Mutating a nanobody against a glutaredoxin family protein

The target was a glutaredoxin family protein from Actinomycetota.

Target sequence: MPVTLMLLTRKECHLCEQARQAMQRVGHAVGVSWWERDVDTDAELSYEYGDRVPVVLLRGVEHSFWRVDEARLIADLGG

Starting nanobody, numbered sequentially along the chain: QVQLQESGGGSVQAGGSLRLSCVASGSTSGINQMDWYRQAPGKQRELVAGIIGGYITFYGDFVKGRFTISRDNAKNTVYLQMDSLKPEDTAVYYCAAYTARDYRDYTDYWGHGTQVTVSS

Predicted structure:
């Protein structure tokens, strides 16, 4: 069953590098691939999420913003 | 219940283009994500492209620049524009939709697939 895990980010974003590292740890721990999308590639995406990056979407639903809640995310992925 | 119907598949020469369509019907108001997957004979199904909320797009690594996913929200139709087709793109292409109340509780729906064949 496919699972979509996505991190919304921005260039020159202090918290985004920490979030990428957290997503790498989560993906490794549960064996799940994830995607990253730069919010500045789309005006609607920047408008909706730009003030809250980094944002985690799990199965298309916002899971957290600013920080990746690694323990909760691993649990929600079944790991 | 959501039903998905793909169309637009067929045969094309390498370098050519095809546009796939997927129409969702039934209880469609809860759909928060629609994807395209493909499966070639003897291979595992792989993600081609997805669209969240009608505008957040993402693509499998093999696609970069050649395919474009889009959605017509008013018609619950998702499209896959496929350009610069290669023989290795030959596969059955499936539409999928997700309905989720939250990130832990979701239902996925799948279409029956449409064949794409790319000749060299």
């Amino acid at each position: 069953m496919p699972v979509t895990l996505m991190l919304l980010t921005r260039k020159e974003c202090h918290l985004c590098e920490q979030a990428r590292q957290a997503m790498q740890r989560v993906g490794h721990a549960v064996g799940v691939s994830w995607w990253e999308r730069d919010v500045d590639t789309d005006a609607e995406l920047s408008y909706e999420y730009g003030d809250r990056v980094p944002v985690v979407l799990l199965r298309g639903v916002e899971h957290s913003f600013w920080r990746v809640d690694e323990a909760r995310l691993i649990a929600d992925l079944g790991g | 219940q959501v039903q998905l119907q793909e169309s637009g598949g067929g045969s094309v020469q390498a370098g050519g283009s095809l546009r796939l369509s997927c129409v969702a019907s039934g209880s469609t108001s809860g759909i928060n994500q629609m994807d395209w997957y493909r499966q070639a004979p003897g291979k595992q199904r792989e993600l081609v492209a997805g669209i969240i909320g009608g505008y957040i797009t993402f693509y499998g690594d093999f696609v970069k620049g050649r395919f474009t996913i889009s959605r017509d929200n008013a018609k619950n139709t998702v499209y896959l524009q496929m350009d610069s087709l290669k023989p290795e793109d030959t596969a059955v292409y499936y539409c999928a939709a997700y309905t989720a109340r939250d990130y832990r509780d979701y239902t996925d729906y799948w279409g029956h697939g449409t064949q794409v064949t790319v000749s060299s």

Every structure and outcome here was computed, and none was measured.

Round 1 combined Asn32→His, Ile52→Asp, Tyr59→Met and Tyr103→Gln in the nanobody. Asn32 in CDR1 had hydrogen-bonded to the backbone of target Arg59. In CDR2, Ile52 had rested on target Met6 and Gly60, and the Tyr59 backbone had bonded to target Trp35. Tyr103 in CDR3 had lain against target Leu58, His63 and Asp76, with hydrogen bonds to Arg59 and Arg72. Predicted affinity decreased sharply, and the starting design remained the parent sequence. The variant could not be placed reliably, so no contacts explained the loss, although a charge beside target Met6 may have been costly.

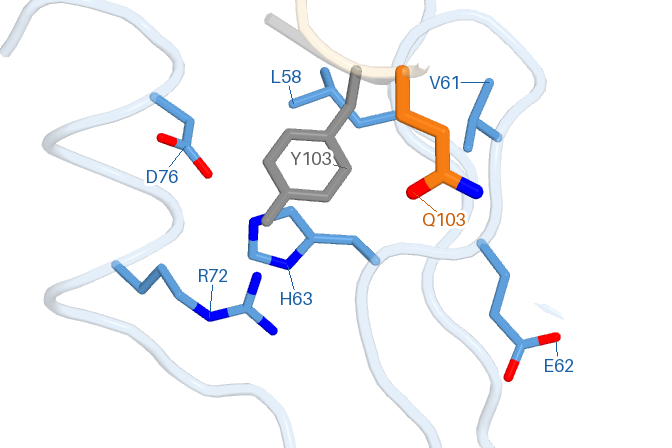
Tyr103→Gln is laid onto the parent's pose near target Leu58, His63, Arg72 and Asp76, with the old side chain gray, the new one orange and target residues blue. Here and below, any dashes link polar atoms that lie close in one sampled model; the text follows the consensus of the predictions, so the two can differ.

Round 2 made Tyr55→Arg in CDR2 and Tyr98→Val, Asp102→Ser and Tyr103→Val in CDR3. Tyr55 had touched target Glu44 and Leu45, Tyr98 had met target Pro2, Asp102 had grazed target Val61, and Tyr103 had covered the patch around target Leu58. Predicted affinity increased, and this became the parent sequence. Arg55 kept the old contacts and added a salt bridge to target Asp42 and a backbone hydrogen bond to target Arg37. Val98 met target Met1, Ser102 stayed peripheral, and Val103 touched target Leu58, Val61 and Asp76 while keeping the backbone bond to Arg59. A positive charge beside two target acids plausibly helped, but no mutation was tested separately.

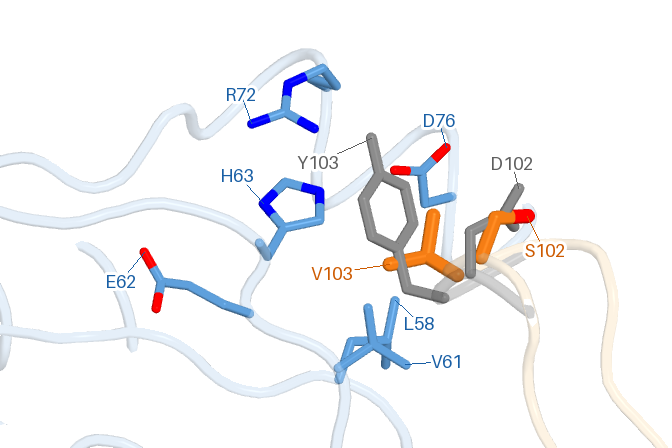
Tyr103→Val and Asp102→Ser are shown with target Leu58, Val61, His63 and Asp76.

Round 3 tried Phe58→Val in CDR2, where the ring had lain across target Thr4, Met6 and Trp35. The mutation decreased predicted affinity and was dropped. Of those partners, valine reached only Trp35, and neighboring Arg55 and Thr57 lost their hydrogen bonds to target Arg37. This largely nonpolar surface probably needed a broader side chain.

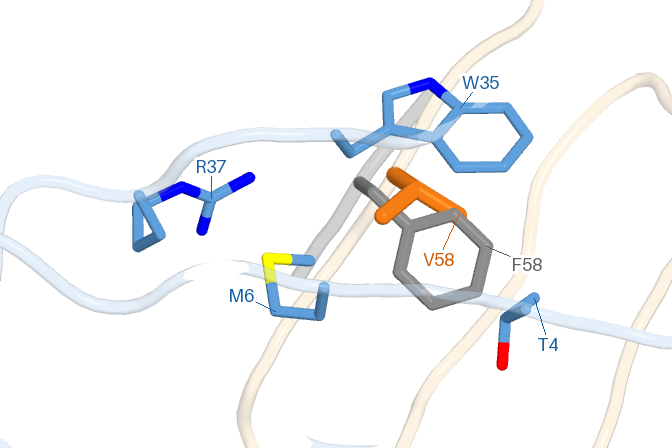
Phe58→Val is shown with target Thr4, Met6, Trp35 and Arg37.

Round 4 introduced Arg55→Gly, Ile56→Leu, Tyr106→Arg and Asp108→Gly. Arg55 had paired with target Asp42, and Ile56 had nestled among target Met6, Leu8, Arg37, Leu45 and Tyr49. In CDR3, Tyr106 had hydrogen-bonded to target Arg59, and Asp108 to the backbone of target Met1. A large decrease in predicted affinity left the parent sequence in place. No dependable complex emerged, though removing a salt bridge and bringing a positive charge toward target Arg59 were both possible causes.

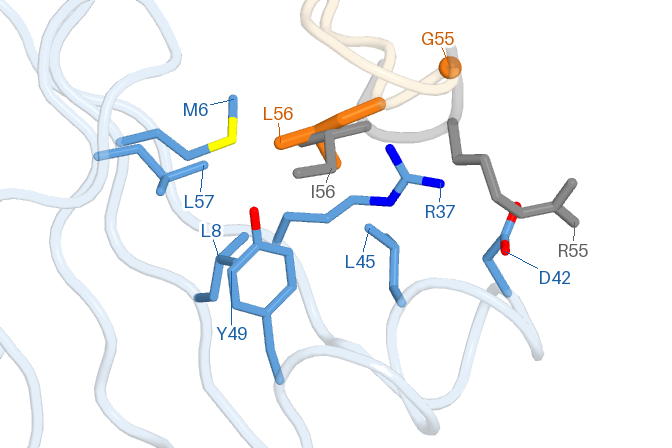
Ile56→Leu and Arg55→Gly appear with target Met6, Leu8, Asp42 and Leu45.

Round 5 made the single mutation Asn32→Thr. In the parent sequence, this asparagine only brushed the target loop of Arg59, Gly60 and Val61. Predicted affinity increased greatly, and Thr32 was carried forward. It hydrogen-bonded to the backbone of target Arg59 and sat against Gly60, while binder Arg104 gained packing against target Asp76. Threonine's short, branched side chain probably suited this loop by offering both a hydroxyl and a little nonpolar surface.

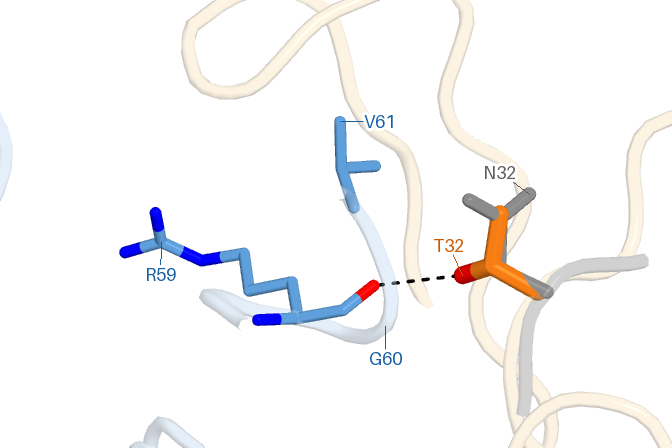
Asn32→Thr is shown beside target Arg59, Gly60 and Val61.

Round 6 paired Ile52→Asn with Val103→Trp. Ile52 had contacted target Met6, Leu57 and Gly60, and Val103 had lain against target Leu58, Val61 and His63. The pair was discarded after a steep decrease in predicted affinity. Asn52 retained only target Gly60, whereas Trp103 reached target Arg72 and hydrogen-bonded to Asp76. Lost nonpolar packing at position 52 may have outweighed those additions, or the bulky tryptophan may itself have been a burden.

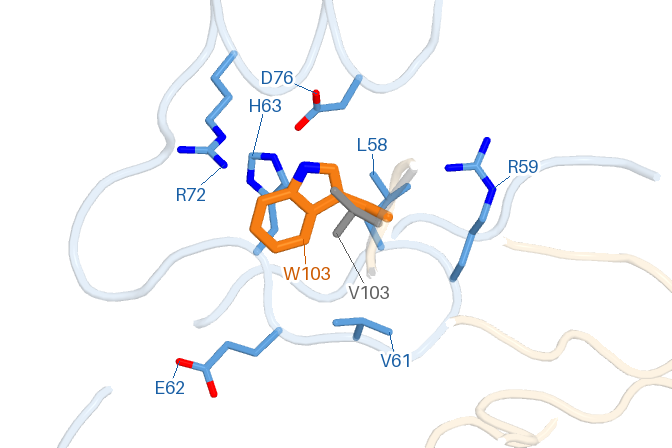
Val103→Trp is shown with target Leu58, His63, Arg72 and Asp76.

Round 7 tested Thr32→Ser and Tyr59→Phe. Thr32 had engaged target Arg59 and Gly60, while binder Tyr59 had scarcely reached target Trp35. Predicted affinity decreased, and neither was kept. Serine preserved threonine's contacts, and Phe59 made a backbone hydrogen bond to target Trp35, so the contacts did not explain the result. The missing threonine methyl group was one possibility.

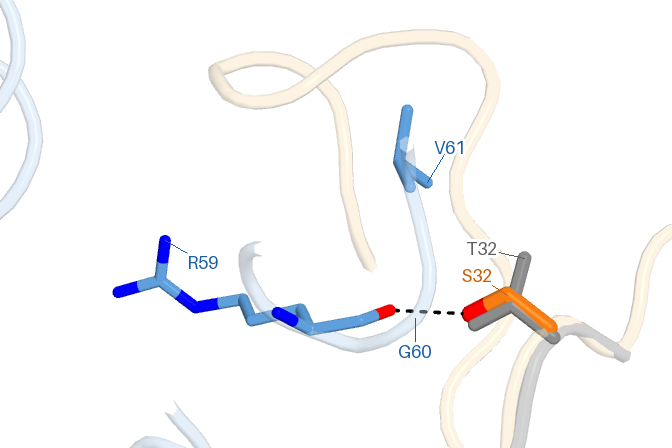
Thr32→Ser appears beside target Arg59, Gly60 and Val61.

Round 8 combined Arg55→Gly and Tyr106→Phe. Arg55 had formed salt bridges with target Asp42 and Glu44, and Tyr106 had hydrogen-bonded to target Arg59. The result was a decrease in predicted affinity, so the parent sequence stood. Gly55 made no lasting contact. Phe106 touched target Leu58, Arg59 and Val61 without the hydrogen bond, and binder Asp108 gained a salt bridge to that arginine. These gains apparently did not repay the lost polar interactions.

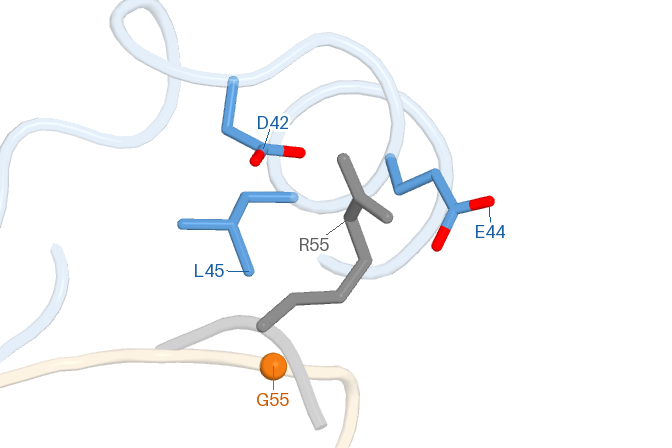
Arg55→Gly is shown with target Asp42, Glu44 and Leu45.

Round 9 made Gly54→Ser in CDR2 and Thr99→Ser in CDR3, at positions that had no consistent contact with the target. Predicted affinity increased, and both entered the parent sequence. Neither serine engaged the target steadily, and binder Asp108 lost its hydrogen bond to target Met1. The contacts offered no explanation, though an effect on loop shape was conceivable.

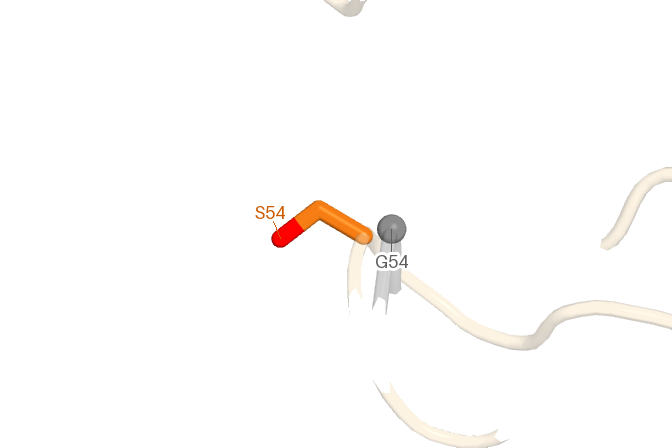
Gly54→Ser is shown with no target residue near enough to draw.

Round 10 tried Tyr106→Trp and Asp108→Leu, replacing residues that had bonded to target Arg59 and leaned on target Met1, respectively. Together they greatly decreased predicted affinity and were set aside. Trp106 touched target Met1 and Arg59 without a hydrogen bond, and Leu108 met target Pro2. Binder Tyr37, Val98 and Trp110 all lost contact with target Met1, suggesting that the larger side chains disturbed the fit around the target's N-terminus.

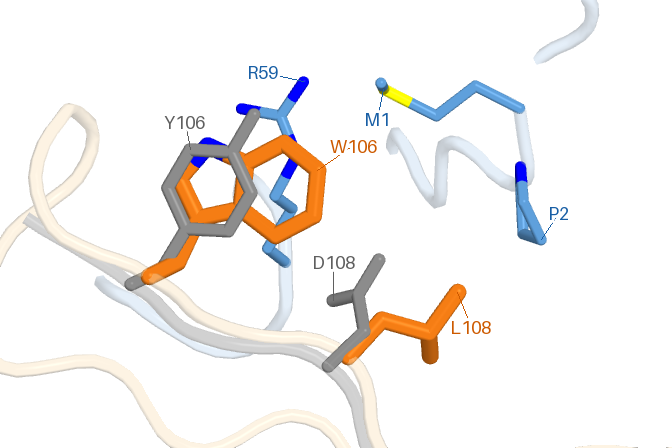
Tyr106→Trp and Asp108→Leu appear with target Met1, Pro2 and Arg59.

Round 11 introduced Thr32→Ile, Asp35→Ser, Ile56→Ser and Val98→Ile. Thr32 had bonded to target Arg59, and Asp35 in CDR1 had skimmed target Met1 and Thr4. Ile56 had sat among target Met6, Leu8, Leu45 and Tyr49, and Val98 against target Met1. Predicted affinity decreased markedly, and the parent sequence was retained. Ile32 lacked the hydrogen bond, Ser35 had no stable partner, and Ile98 added contact with target Arg59. Ser56 bonded to target Asp42 but kept only Leu45 of the nonpolar cluster. The losses at positions 32 and 56 seemed the likeliest causes.

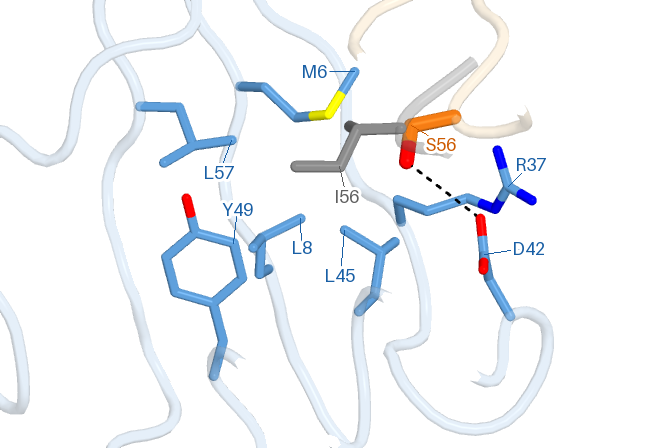
Ile56→Ser is shown with target Met6, Leu8, Asp42, Leu45 and Tyr49.

Round 12 paired Ile52→Leu with Tyr59→Ile. Ile52 had touched target Met6, Leu57 and Gly60, while Tyr59 had made only glancing contact with target Trp35. There was a large decrease in predicted affinity, and both were dropped. Leu52 kept those partners and added target Thr4, while Ile59 remained marginal. Nearby, binder Arg55 lost its backbone bond to target Arg37, and the packing of Gln33 and Val98 shifted. Altered side-chain shape may have unsettled the wider interface, but the contacts gave no clear cause.

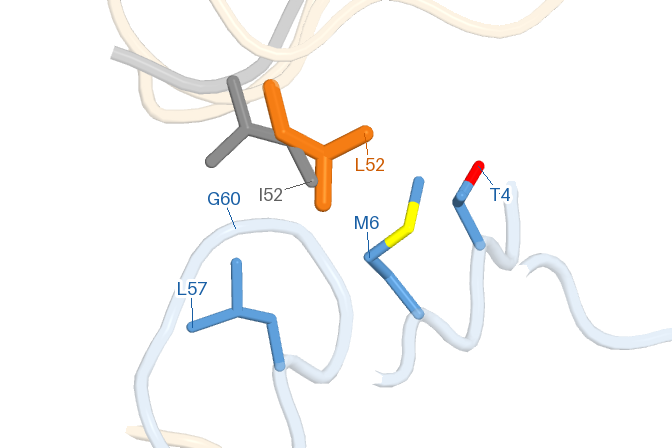
Ile52→Leu is shown with target Thr4, Met6, Leu57 and Gly60.

Round 13 combined Ile56→Tyr, Thr57→Val, Phe58→Thr and Asp108→Ser. Ile56 and Phe58 had covered the nonpolar surface around target Met6, Thr57 had hydrogen-bonded to target Arg37, and Asp108 had touched target Met1. Predicted affinity decreased steeply, leaving the parent sequence unchanged. The modelled placement was too uncertain to interpret. Changing the size or polarity of three consecutive CDR2 residues could have spoiled their fit.

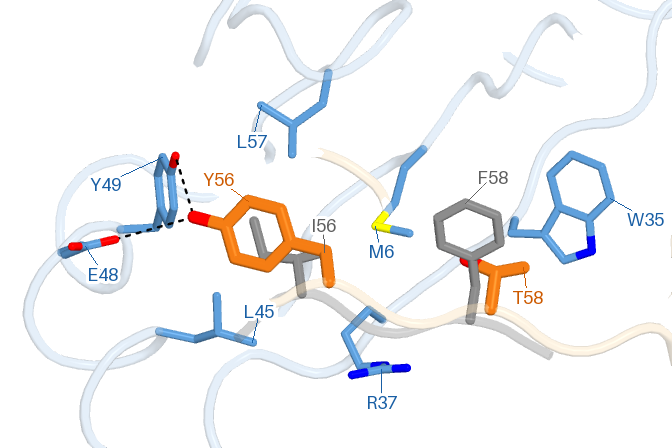
Ile56→Tyr and Phe58→Thr appear with target Met6, Trp35, Arg37, Leu45 and Tyr49.

Round 14 made Thr32→Asn, Gln33→Ser, Val98→Glu and Ser102→Met. Thr32 had engaged target Arg59 and Gly60, and Gln33 had hydrogen-bonded to target Thr4. Val98 had rested on target Met1, and Ser102 had grazed target Val61. The set was rejected because predicted affinity decreased greatly. Asn32 kept the hydrogen bond but lost target Gly60, Ser33 hardly reached target Thr4, and Met102 found no regular partner. Glu98 left target Met1, forming hydrogen bonds to Thr4 and a salt bridge to Arg59. Those bonds may not have covered the lost packing and the cost of taking a carboxylate out of water.

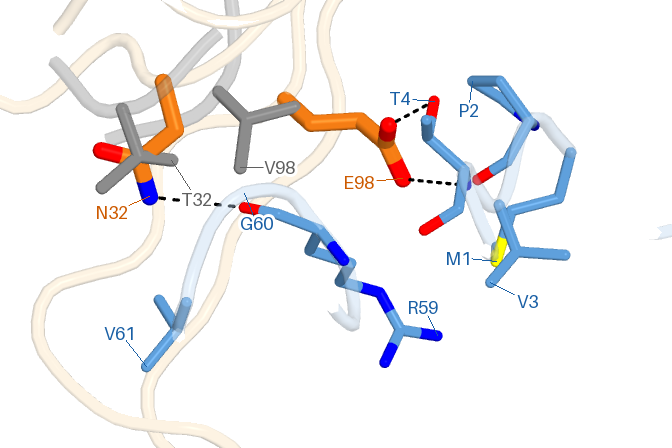
Val98→Glu and Thr32→Asn are shown with target Met1, Thr4, Arg59 and Gly60.

Round 15 tested Tyr106→Arg alone. The tyrosine had lain against target Arg59 and hydrogen-bonded to it. Predicted affinity decreased sharply, so tyrosine stayed. Arg106 still touched target Arg59, but the hydrogen bond was gone and two positive charges now lay close together, making repulsion a likely cause.

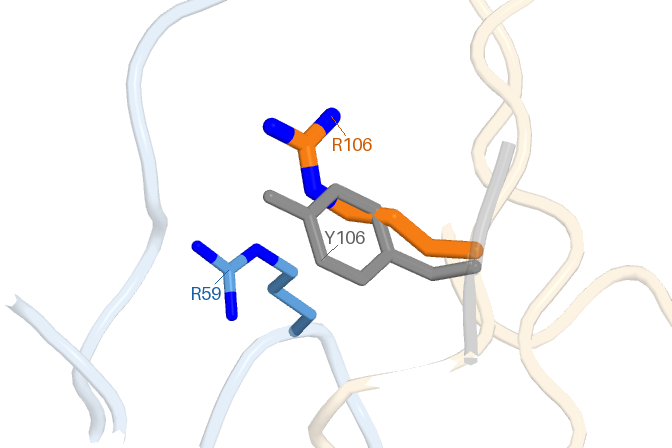
Tyr106→Arg is shown beside target Arg59.

Round 16 tried Asp108→Ser, where the aspartate had rested against target Met1. A decrease in predicted affinity followed, and the mutation was not kept. Serine maintained that contact, but Tyr37 in the binder's framework lost its own with target Met1. Aspartate's charge may have helped near the target's N-terminus and Arg59, although the contacts did not establish this.

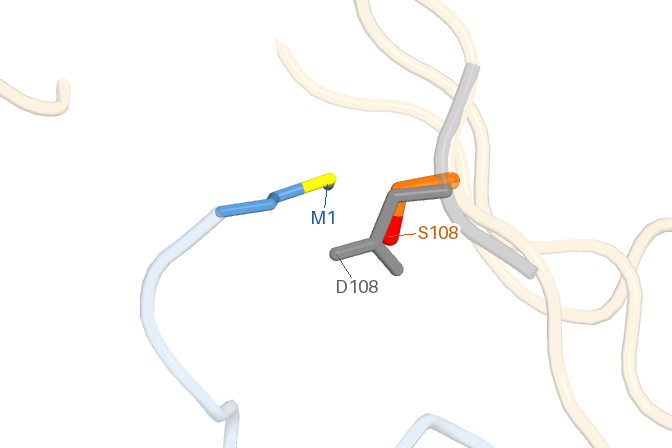
Asp108→Ser is shown beside target Met1.

Round 17 paired Phe58→Val with Arg104→Lys. Phe58 had spanned target Thr4, Met6 and Trp35, and Arg104 in CDR3 had formed a salt bridge with target Asp76. Predicted affinity decreased by a wide margin, and the parent sequence stood. Val58 and binder Ile52 both lost target Met6, while Lys104 touched target Asp76 without the salt bridge. Valine alone had cost less in round 3, suggesting that lysine added to the loss, though the parent sequence had changed since then.

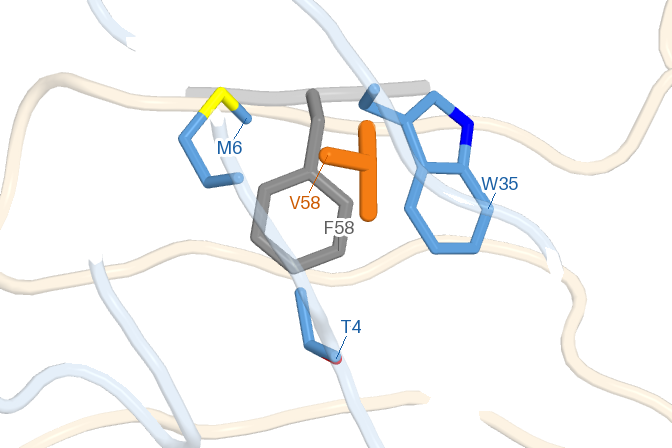
Phe58→Val appears with target Thr4, Met6 and Trp35.

Round 18 made Val103→Trp by itself. Valine had contacted target Leu58, Val61 and His63, with a backbone bond to Arg59. This decreased predicted affinity, and valine was retained. Tryptophan preserved those contacts and reached target Asp76, while binder Arg104 lost its packing there. The large ring may have crowded its neighbor.

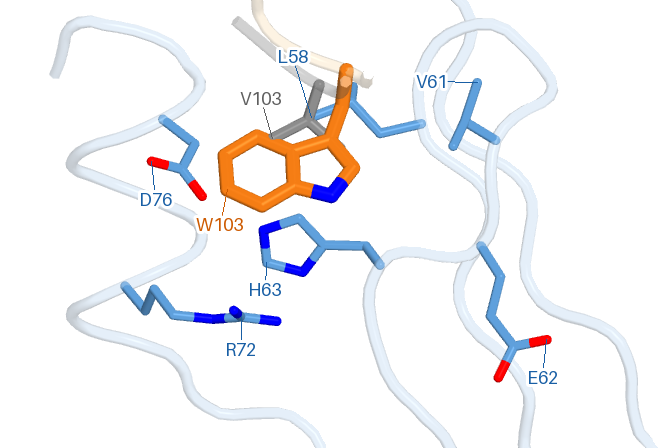
Val103→Trp appears with target Leu58, Val61, His63 and Asp76.

Round 19 tested Phe58→Tyr, at the ring that had covered target Thr4, Met6 and Trp35. Predicted affinity was essentially unchanged, and the parent sequence was kept. Tyrosine met the same partners, suggesting that the aromatic ring mattered and the added hydroxyl was merely tolerated.

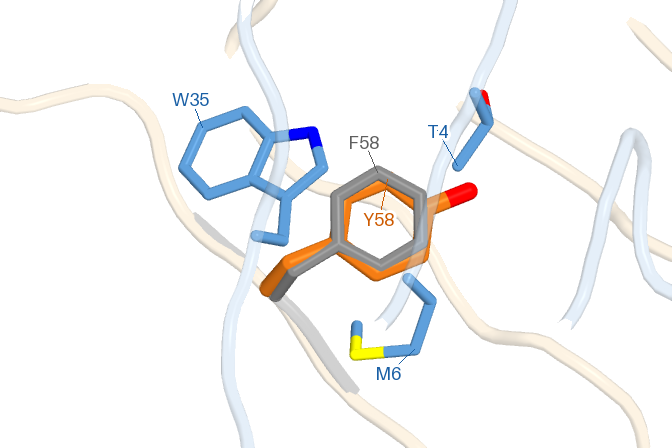
Phe58→Tyr is shown with target Thr4, Met6 and Trp35.

The best design was the parent sequence established in round 9, carrying Asn32→Thr, Gly54→Ser, Tyr55→Arg, Tyr98→Val, Thr99→Ser, Asp102→Ser and Tyr103→Val. Its predicted affinity was far above that of the starting nanobody, and its interface was modelled with confidence.

Final sequence: QVQLQESGGGSVQAGGSLRLSCVASGSTSGITQMDWYRQAPGKQRELVAGIIGSRITFYGDFVKGRFTISRDNAKNTVYLQMDSLKPEDTAVYYCAAVSARSVRDYTDYWGHGTQVTVSS

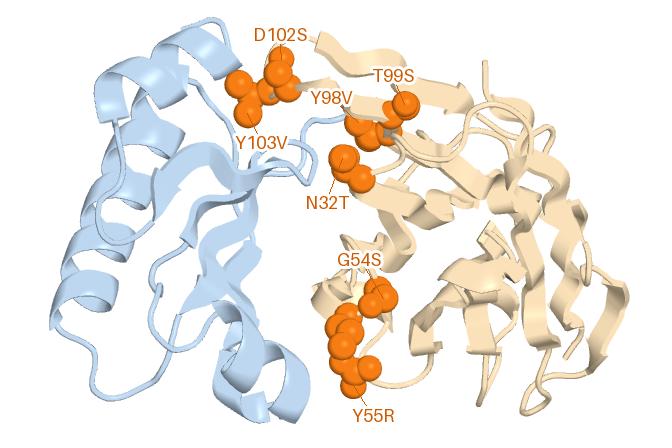
The whole final complex is shown with the target pale blue, the binder pale orange and side chains that differ from the start as orange spheres.

Overall, the predictions favored a nonpolar CDR2 surface over target Met6 and its neighbors, with isoleucine at binder positions 52 and 56 and an aromatic ring, phenylalanine or tyrosine, at 58. Around it they favored Thr32 against target Arg59 and Gly60, Gln33 at target Thr4, Thr57 at target Arg37, and Tyr106 at target Arg59. Arg55 complemented target Asp42 and Glu44, and Arg104 complemented target Asp76. A compact Val103 suited the patch around target Leu58, while Val98, Asp108 and framework residues Tyr37 and Trp110 surrounded target Met1. Single mutations supported the preferences at binder positions 32, 58, 103, 106 and 108. The rest, including the unexplained benefit of Ser54 with Ser99, rested on grouped mutations or modelled contacts.

The predictions disfavored a small side chain at binder position 58, tryptophan at 103, a positive charge at 106 and serine at 108, along with combinations that put polar residues at 52 or 56 or removed Arg55. Added contacts often accompanied lower predicted affinity when established packing or polar pairings were lost.